# Substitutions in a minibinder against a DUF4377 protein

The starting design is a helical minibinder of 94 residues, set against the strands and loops of a DUF4377 domain-containing protein from Alistipes indistinctus. All structures and binding outcomes here are computed predictions, and none has been measured.

Target: MNPRKLILIFGAIILFCSCKKDENDKVIFYTVASEKVYRYGAFGEVPYYVVKEKNDNDWKVLRNDIQGFFDYERGYEYRVAVAKIHVKEPMQDASPIEYHLLYIISKTLKDSENLPPIRWENP

Starting design: QEEEEEEAVEELIEFLKKLKGKSTNVEDILKLVEARRAIEKGEEPAEAVAELPSDKIKPAARFMTLFQKLKKEKDKKKRKKLLKKLKKAAKKLA

Predicted starting complex, target first:
């Protein structure tokens, strides 16, 4: 009994390590909220995009920047096509994932509702 | 200023059009560029970009980020440099 449980645990670990390189790049369609949220990062307060996918009911804070979204304006809700790509040789402590704006589908003057807190108080 | 920025974009588009007959990668990139420009003009983008093969997503993403830098760049010298970079990237895709 216990040796089989140990084999399954080791097997799962091996499979998890082997699957690192099987992640696929993909295009994601996001709704982007009309406001960014601010959270504390390593170098002070950092703005983050707030997004949701087509079937999501809840907003989520996107931990990475959306590169190329230079014309984002507060007060507009966007629908966008975003590429999520995996960087094979990231810097030592950098995320291996990048998000890139491909194009904007729509830009609507609208205040997004039910957003996460705009600023999160530090503990 | 706006006319010079648009000239650089038009030059890029003409360069992509010359390459597109040699590569479906370049054809896909041209569709992305045209979709972005349609939105900027308040037009409906052509239905062009719903599906990219997984091996094309990374070069397309990097190309579009450079293109969007070109669009916002006000300095003539830096814009020229970005245009050259974009042409080089397109040739690699061809």
């Amino acid at each position: 009994m216990n040796p089989r449980k140990l084999i399954l645990i080791f097997g799962a670990i091996i499979l998890f390590c082997s699957c690192k390189k099987d992640e696929n790049d993909k295009v994601i369609f996001y709704t982007v909220a009309s406001e960014k949220v601010y959270r504390y990062g390593a170098f002070g307060e950092v703005p983050y995009y707030v997004v949701k996918e087509k079937n999501d009911n809840d907003w989520k804070v996107l931990r990475n920047d959306i590169q190329g979204f230079f014309d984002y304006e507060r007060g507009y809700e966007y629908r966008v096509a975003v590429a999520k790509i995996h960087v094979k040789e990231p810097m030592q402590d950098a995320s291996p994932i990048e998000y890139h704006l491909l194009y904007i589908i729509s830009k609507t003057l609208k205040d997004s509702e039910n957003l996460p807190p705009i600023r999160w108080e530090n503990p | 200023q706006e006319e010079e920025e648009e000239e650089a974009v038009e030059e890029l588009i003409e360069f992509l059009k010359k390459l597109k007959g040699k590569s479906t990668n370049v054809e896909d990139i041209l569709k992305l560029v045209e979709a972005r420009r349609a939105i900027e003009k308040g037009e409906e983008p052509a239905e062009a970009v719903a599906e990219l093969p997984s091996d094309k997503i990374k070069p397309a993403a990097r190309f579009m980020t450079l293109f969007q830098k070109l669009k916002k760049e006000k300095d003539k010298k830096k814009r020229k440099k970005l245009l050259k970079k974009l042409k080089k990237a397109a040739k690699k895709l061809a």

On binder helix 2, Leu32, Ala35 and Ile39 cover the target strand from Leu102 to Ile105, while Arg36 pairs with target Asp71. On helix 3, Ile57 and Lys58 lie around target Asp25 and Ile85. Binder Ala61 and Thr65 meet target His100, Met64 rests on target Leu102, and Gln68, Lys69 and Lys72 gather around target Phe70.

## Ile29→Val

Q: What does Ile29→Val do in helix 2?

A: The calculation has no real preference, so Ile29 stays. Neither side chain makes lasting contact with the target, which probably explains why one carbon matters so little.

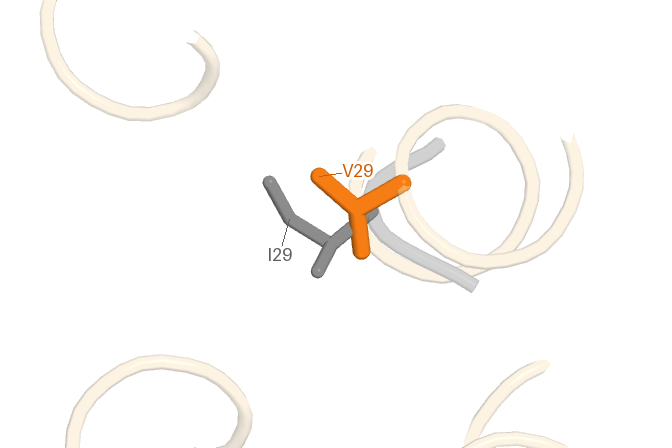
Ile29→Val, with the old side chain gray and the new one orange; target residues, blue in these close-ups, are too distant to appear here. In every panel, a dashed line is a polar contact in that particular model; some don't hold up in repeat predictions, and the text doesn't count them.

## Lys58→Leu

Q: How does Lys58→Leu fare in helix 3?

A: It is disfavored. Leucine still touches target Ile85, but gives up lysine's salt bridge to target Asp25 and hydrogen bond to the His86 backbone. A purely hydrophobic side chain may suit this partly polar spot poorly.

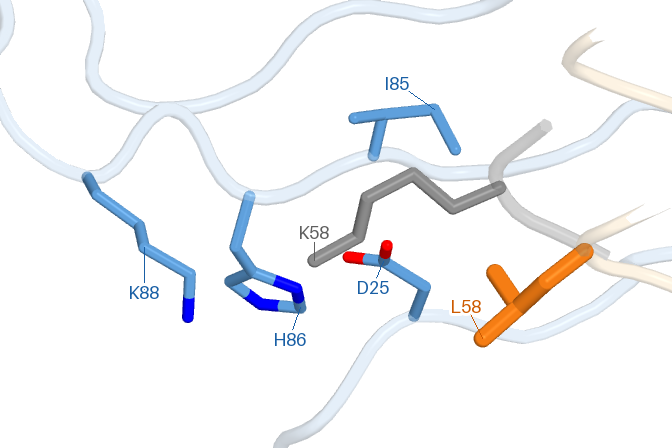
Lys58→Leu beside target Asp25, Ile85, His86 and Lys88.

## Thr65→Arg

Q: What follows from Thr65→Arg, farther along helix 3?

A: The calculation strongly disfavors it. Threonine's hydrogen bond to target His100 disappears, and arginine only grazes His100 and Gln67. Packing against target Leu101, Leu102 and Phe70 also thins, although binder Lys72 gains a salt bridge to target Asp71. The long side chain probably fits badly.

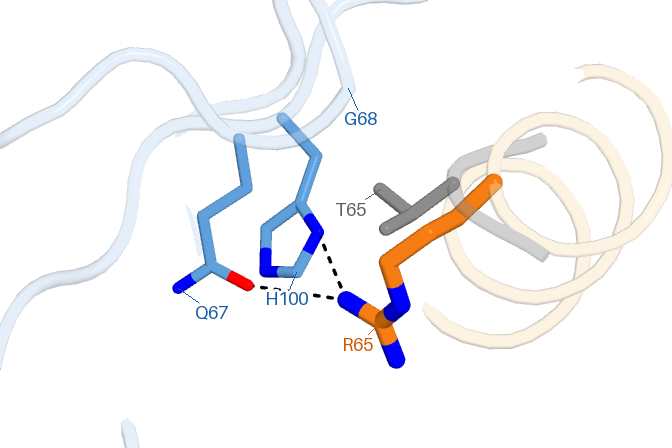
Thr65→Arg with target Gln67, Gly68 and His100.

## Ile57→Phe + Ala61→Val

Q: What happens when Ile57→Phe + Ala61→Val enlarges two helix 3 side chains?

A: The pair is strongly disfavored. Isoleucine lies against target Asp25, Lys26 and Val27, and alanine against His100, but the altered binder cannot be placed reliably. Crowding is plausible, though neither substitution can be blamed alone.

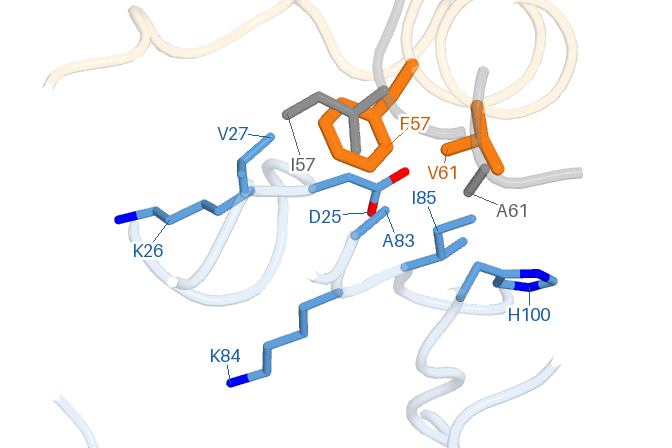
Ile57→Phe + Ala61→Val near target Asp25, Lys26, Val27, Ile85 and His100.

## Thr65→Met

Q: How does Thr65→Met compare with the starting design?

A: It is disfavored by the calculation. Methionine reaches target Gln67 and Gly68 but loses the hydrogen bond to His100. Arginine loses it too, suggesting that this position prefers a short side chain able to make that bond.

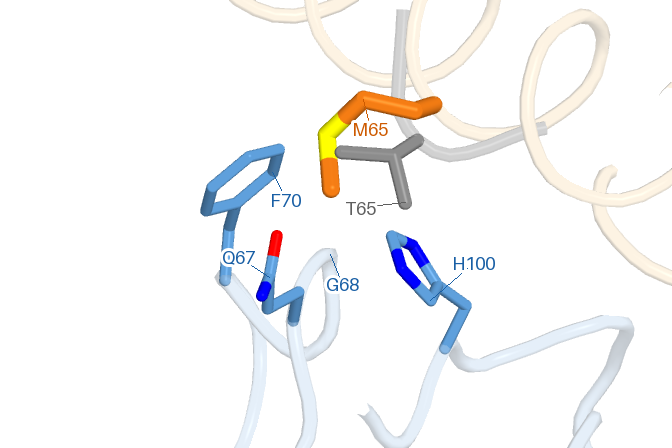
Thr65→Met among target Gln67, Gly68, Phe70 and His100.

## Arg36→Gln

Q: What comes of removing a helix 2 charge with Arg36→Gln?

A: This is favored and becomes the best design so far. Arginine's salt bridge to target Asp71 gives way to glutamine lying against target Tyr103 and hydrogen bonding to the Ile104 backbone. Binder Lys72 takes over the salt bridge, while Lys58 loses its bridge to target Asp25 and Gln68 leaves target Leu101. The benefit may come from removing arginine as much as from adding glutamine.

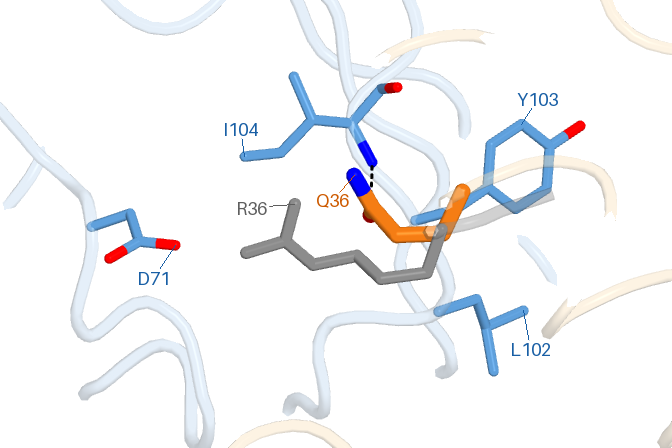
Arg36→Gln with target Asp71, Leu102, Tyr103 and Ile104.

## Ser54→Arg + Lys58→Ser

Q: With Gln36 in place, what does Ser54→Arg + Lys58→Ser do in helix 3?

A: It makes little difference and is not kept. Arg54 reaches target Asn24, where serine only brushes Asp25. Ser58 retains contact with target Ile85 but lacks the bond to the His86 backbone. The effects could be small or could cancel.

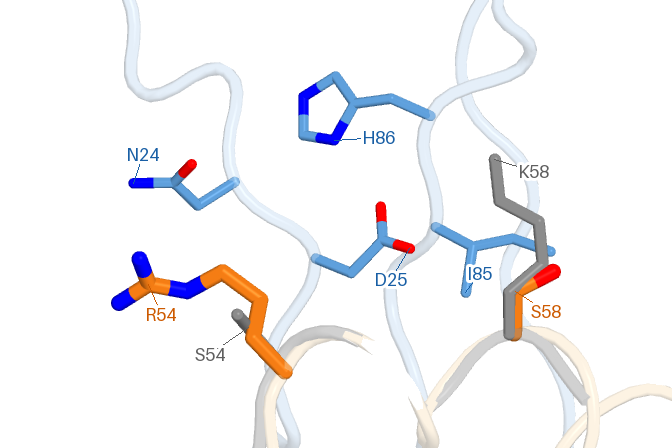
Ser54→Arg + Lys58→Ser near target Asn24, Asp25, Ile85 and His86.

## Ala48→Thr + Lys71→Arg

Q: How does Ala48→Thr + Lys71→Arg fare, in the binder's loop and helix 3 respectively?

A: The calculation favors it, and both substitutions carry forward. Binder Arg71 forms a salt bridge with target Asp71, which lysine hardly reaches. Thr48 has no stable contact, where alanine skims target Tyr103. Binder Pro45 replaces Ile39 against target Ile105, and the binder's Ala61 backbone bonds to target His100. Arginine's broad charged tip is a plausible contributor, but its effect is not isolated.

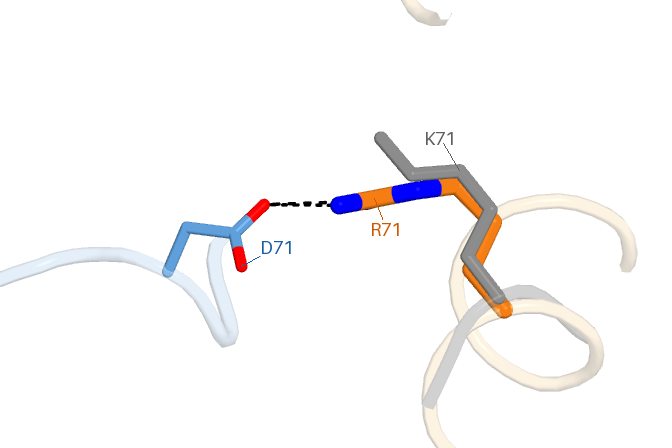
Lys71→Arg beside target Asp71.

## Gln36→Thr + Glu47→Ser

Q: What about shorter side chains in helix 2 and the loop, with Gln36→Thr + Glu47→Ser?

A: The result is level with the best design so far, which stands. Thr36 only skims target Leu102 and Tyr103, and Ser47 loses glutamate's faint touch on target Ile105. Glutamine's bond to the target backbone therefore seems dispensable, though new contact between binder Thr48 and target Tyr103 may compensate.

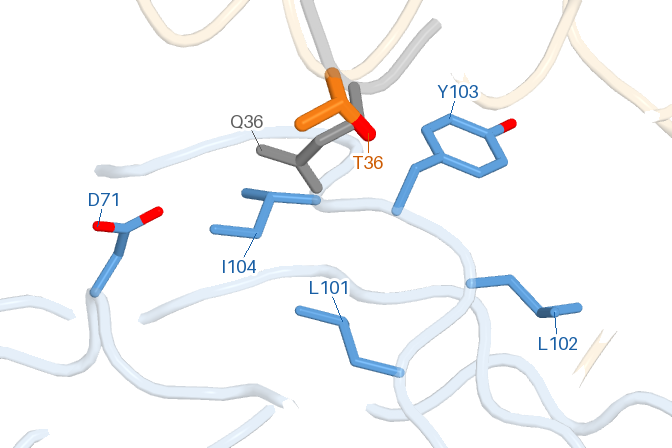
Gln36→Thr with target Asp71 and Leu101 through Ile104.

## Ile39→Phe

Q: What does an aromatic ring do in helix 2, with Ile39→Phe?

A: It is favored by the calculation and kept. Isoleucine contacts only target Ile104, whereas phenylalanine also spans Ser106 and Lys107. Binder Glu44 now meets target Ile105, and hydrogen bonds link the binder's Ala50 backbone to target Tyr103 and binder Gln68 to the target's Leu102 backbone. The flat ring probably helps by covering more of the strand.

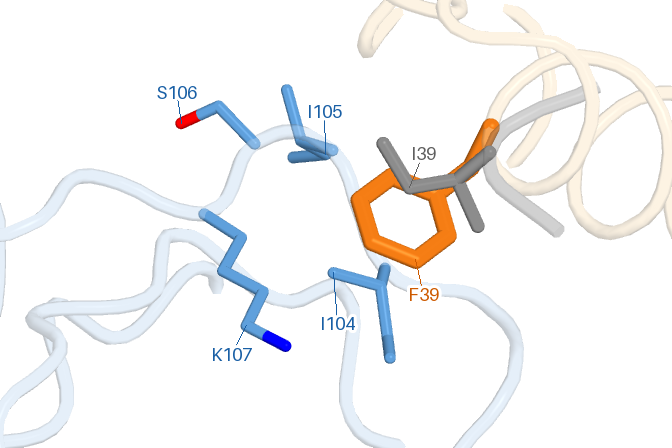
Ile39→Phe alongside target Ile104 through Lys107.

## Glu44→Gln + Ala50→Gly

Q: How does the binder's loop respond to Glu44→Gln + Ala50→Gly?

A: The outcome is essentially unchanged, and neither is adopted. Gln44 touches target Ile105 just as glutamate does. Gly50 loses packing against target Phe29 and Tyr103 but keeps its backbone hydrogen bond, which needs no side chain. Binder Glu51 picks up contact with target Phe29.

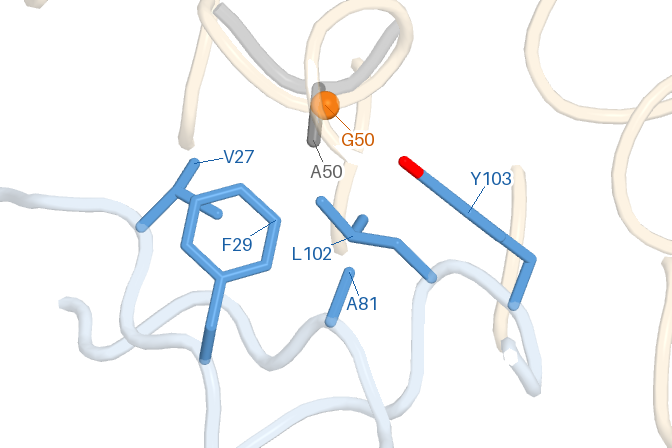
Ala50→Gly near target Val27, Phe29 and Tyr103.

## Ser54→Asp

Q: What is the effect of Ser54→Asp in helix 3?

A: It is neither favored nor disfavored, so serine remains. Serine only brushes target Asp25, and aspartate finds no steady partner, consistent with a position on the rim of the interface.

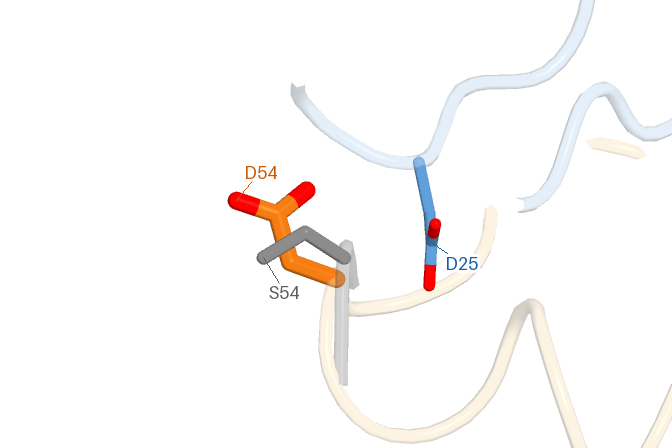
Ser54→Asp beside target Asp25.

## Phe39→His

Q: How does a more polar ring, Phe39→His, compare?

A: The two come out about even, and Phe39 stays. Histidine keeps contact with target Ile104 and Ser106, though not Lys107. Ring shape may matter more here than strong hydrophobicity.

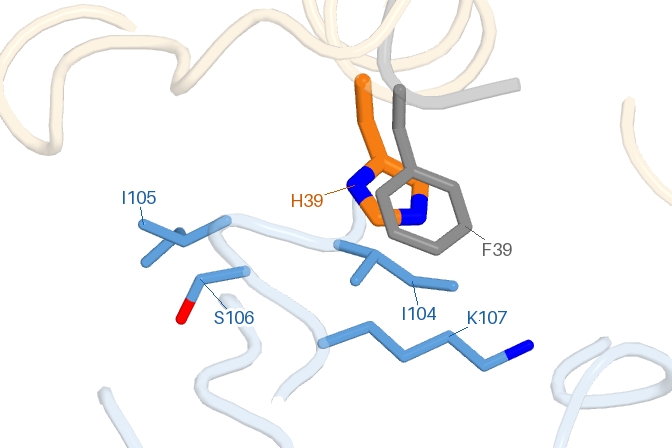
Phe39→His with target Ile104 through Lys107.

## Ile57→Ser

Q: What happens with Ile57→Ser in helix 3?

A: The calculation is indifferent, and isoleucine is retained. Serine leaves target Lys26 and Val27 but hydrogen bonds to Asp25, while binder Leu52 settles against target Val27 and Ala83. These gains may offset the loss of loop bonds to target Tyr103 and of binder Lys58's salt bridge to target Asp25, which is present again in the best design so far.

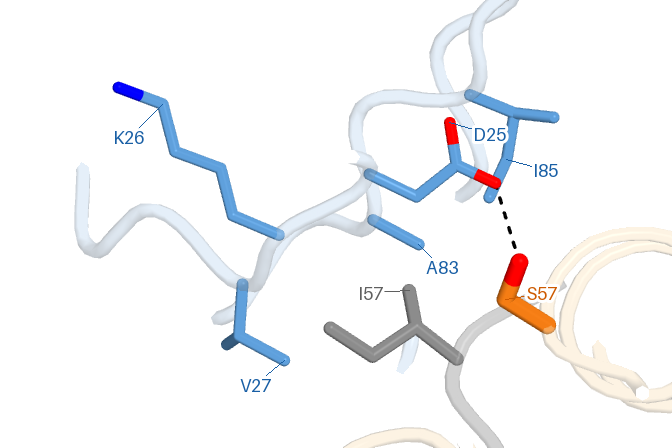
Ile57→Ser among target Asp25, Lys26, Val27 and Ala83.

## Lys69→Val

Q: Where does Lys69→Val, in helix 3, leave the design?

A: About where it was, so Lys69 stays. Both side chains lean on target Phe70, suggesting that this contact depends on their hydrocarbon portions and needs no charge.

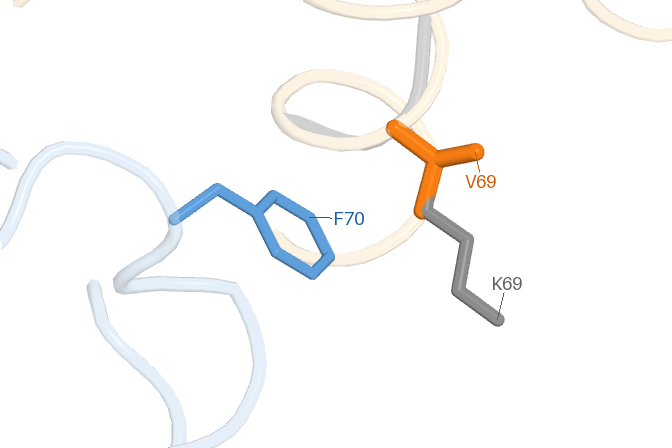
Lys69→Val beside target Phe70.

## Glu47→Trp

Q: What does Glu47→Trp do in the loop?

A: No preference emerges, and glutamate stays. In the best design so far, Glu47 touches target Phe29 and Ile105, pairs with Arg79, and bonds through its backbone to Tyr103. Tryptophan merely grazes target Tyr103, and neighboring loop contacts also fall away. The contacts do not explain why this costs so little.

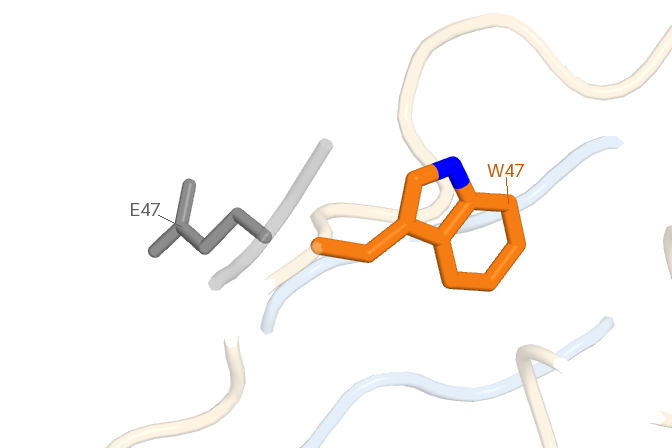
Glu47→Trp, with the old binder overlaid on the new pose and no target residue near enough to draw.

## Arg62→Met

Q: How does Arg62→Met fare in helix 3?

A: It is roughly neutral and is not carried forward. Methionine rests against target His100, whereas arginine only skims His100 and Ile85. Binder Gln68 gains target Leu101 while binder Lys58 loses its salt bridge, possibly an even trade.

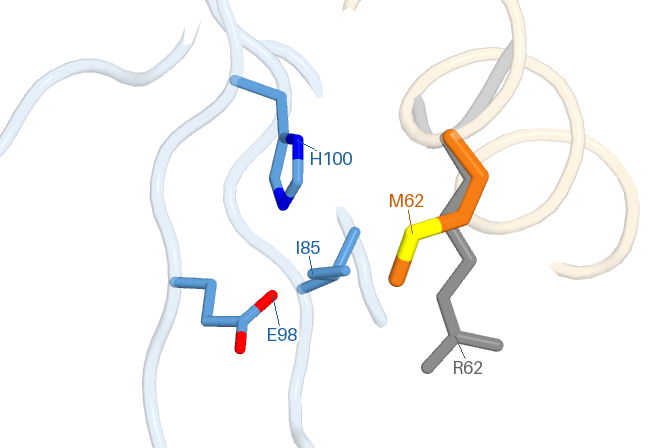
Arg62→Met near target Ile85, Glu98 and His100.

## Glu44→Asn

Q: What follows from Glu44→Asn in the loop?

A: The calculation sees little change, so Glu44 remains. Glutamate lies against target Ile105, while the shorter asparagine scarcely reaches Ile105 and Ser106. That packing appears to contribute little.

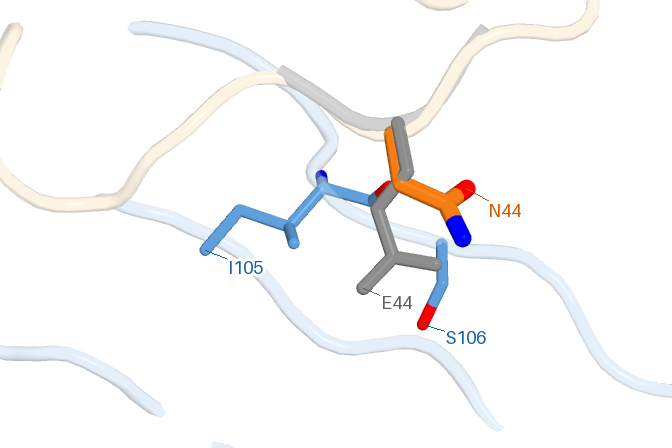
Glu44→Asn with target Ile105 and Ser106.

## The resulting design

The best design overall carries Arg36→Gln + Ile39→Phe + Ala48→Thr + Lys71→Arg. The calculation strongly favors it over the start, and its interface is predicted with confidence.

Final design: QEEEEEEAVEELIEFLKKLKGKSTNVEDILKLVEAQRAFEKGEEPAETVAELPSDKIKPAARFMTLFQKLRKEKDKKKRKKLLKKLKKAAKKLA

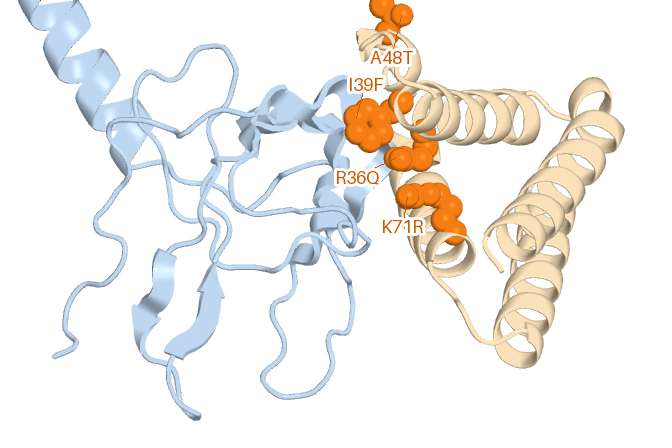
The final complex, with the target pale blue, the binder pale orange and side chains that differ from the start as orange spheres.

## What this target wants from a binder

The predictions favor covering the target strand from Leu102 to Lys107. Binder Leu32, Ala35 and Met64 supply hydrophobic contacts there, although none is varied. Position 39 does best with a ring, either phenylalanine or histidine. At 36, neutral glutamine is preferred to arginine, and threonine appears acceptable.

On helix 3, the predictions favor short, polar Thr65 bonded to target His100. The preferred design also presents positive Arg71 and Lys72 to target Asp71, though Arg71 is tested only alongside Thr48. The binder's loop makes many contacts around target Tyr103 yet tolerates substitution, as do binder positions 29, 54, 62 and 69.

The predictions argue against long side chains at 65, leucine in place of Lys58, and enlarging positions 57 and 61 together.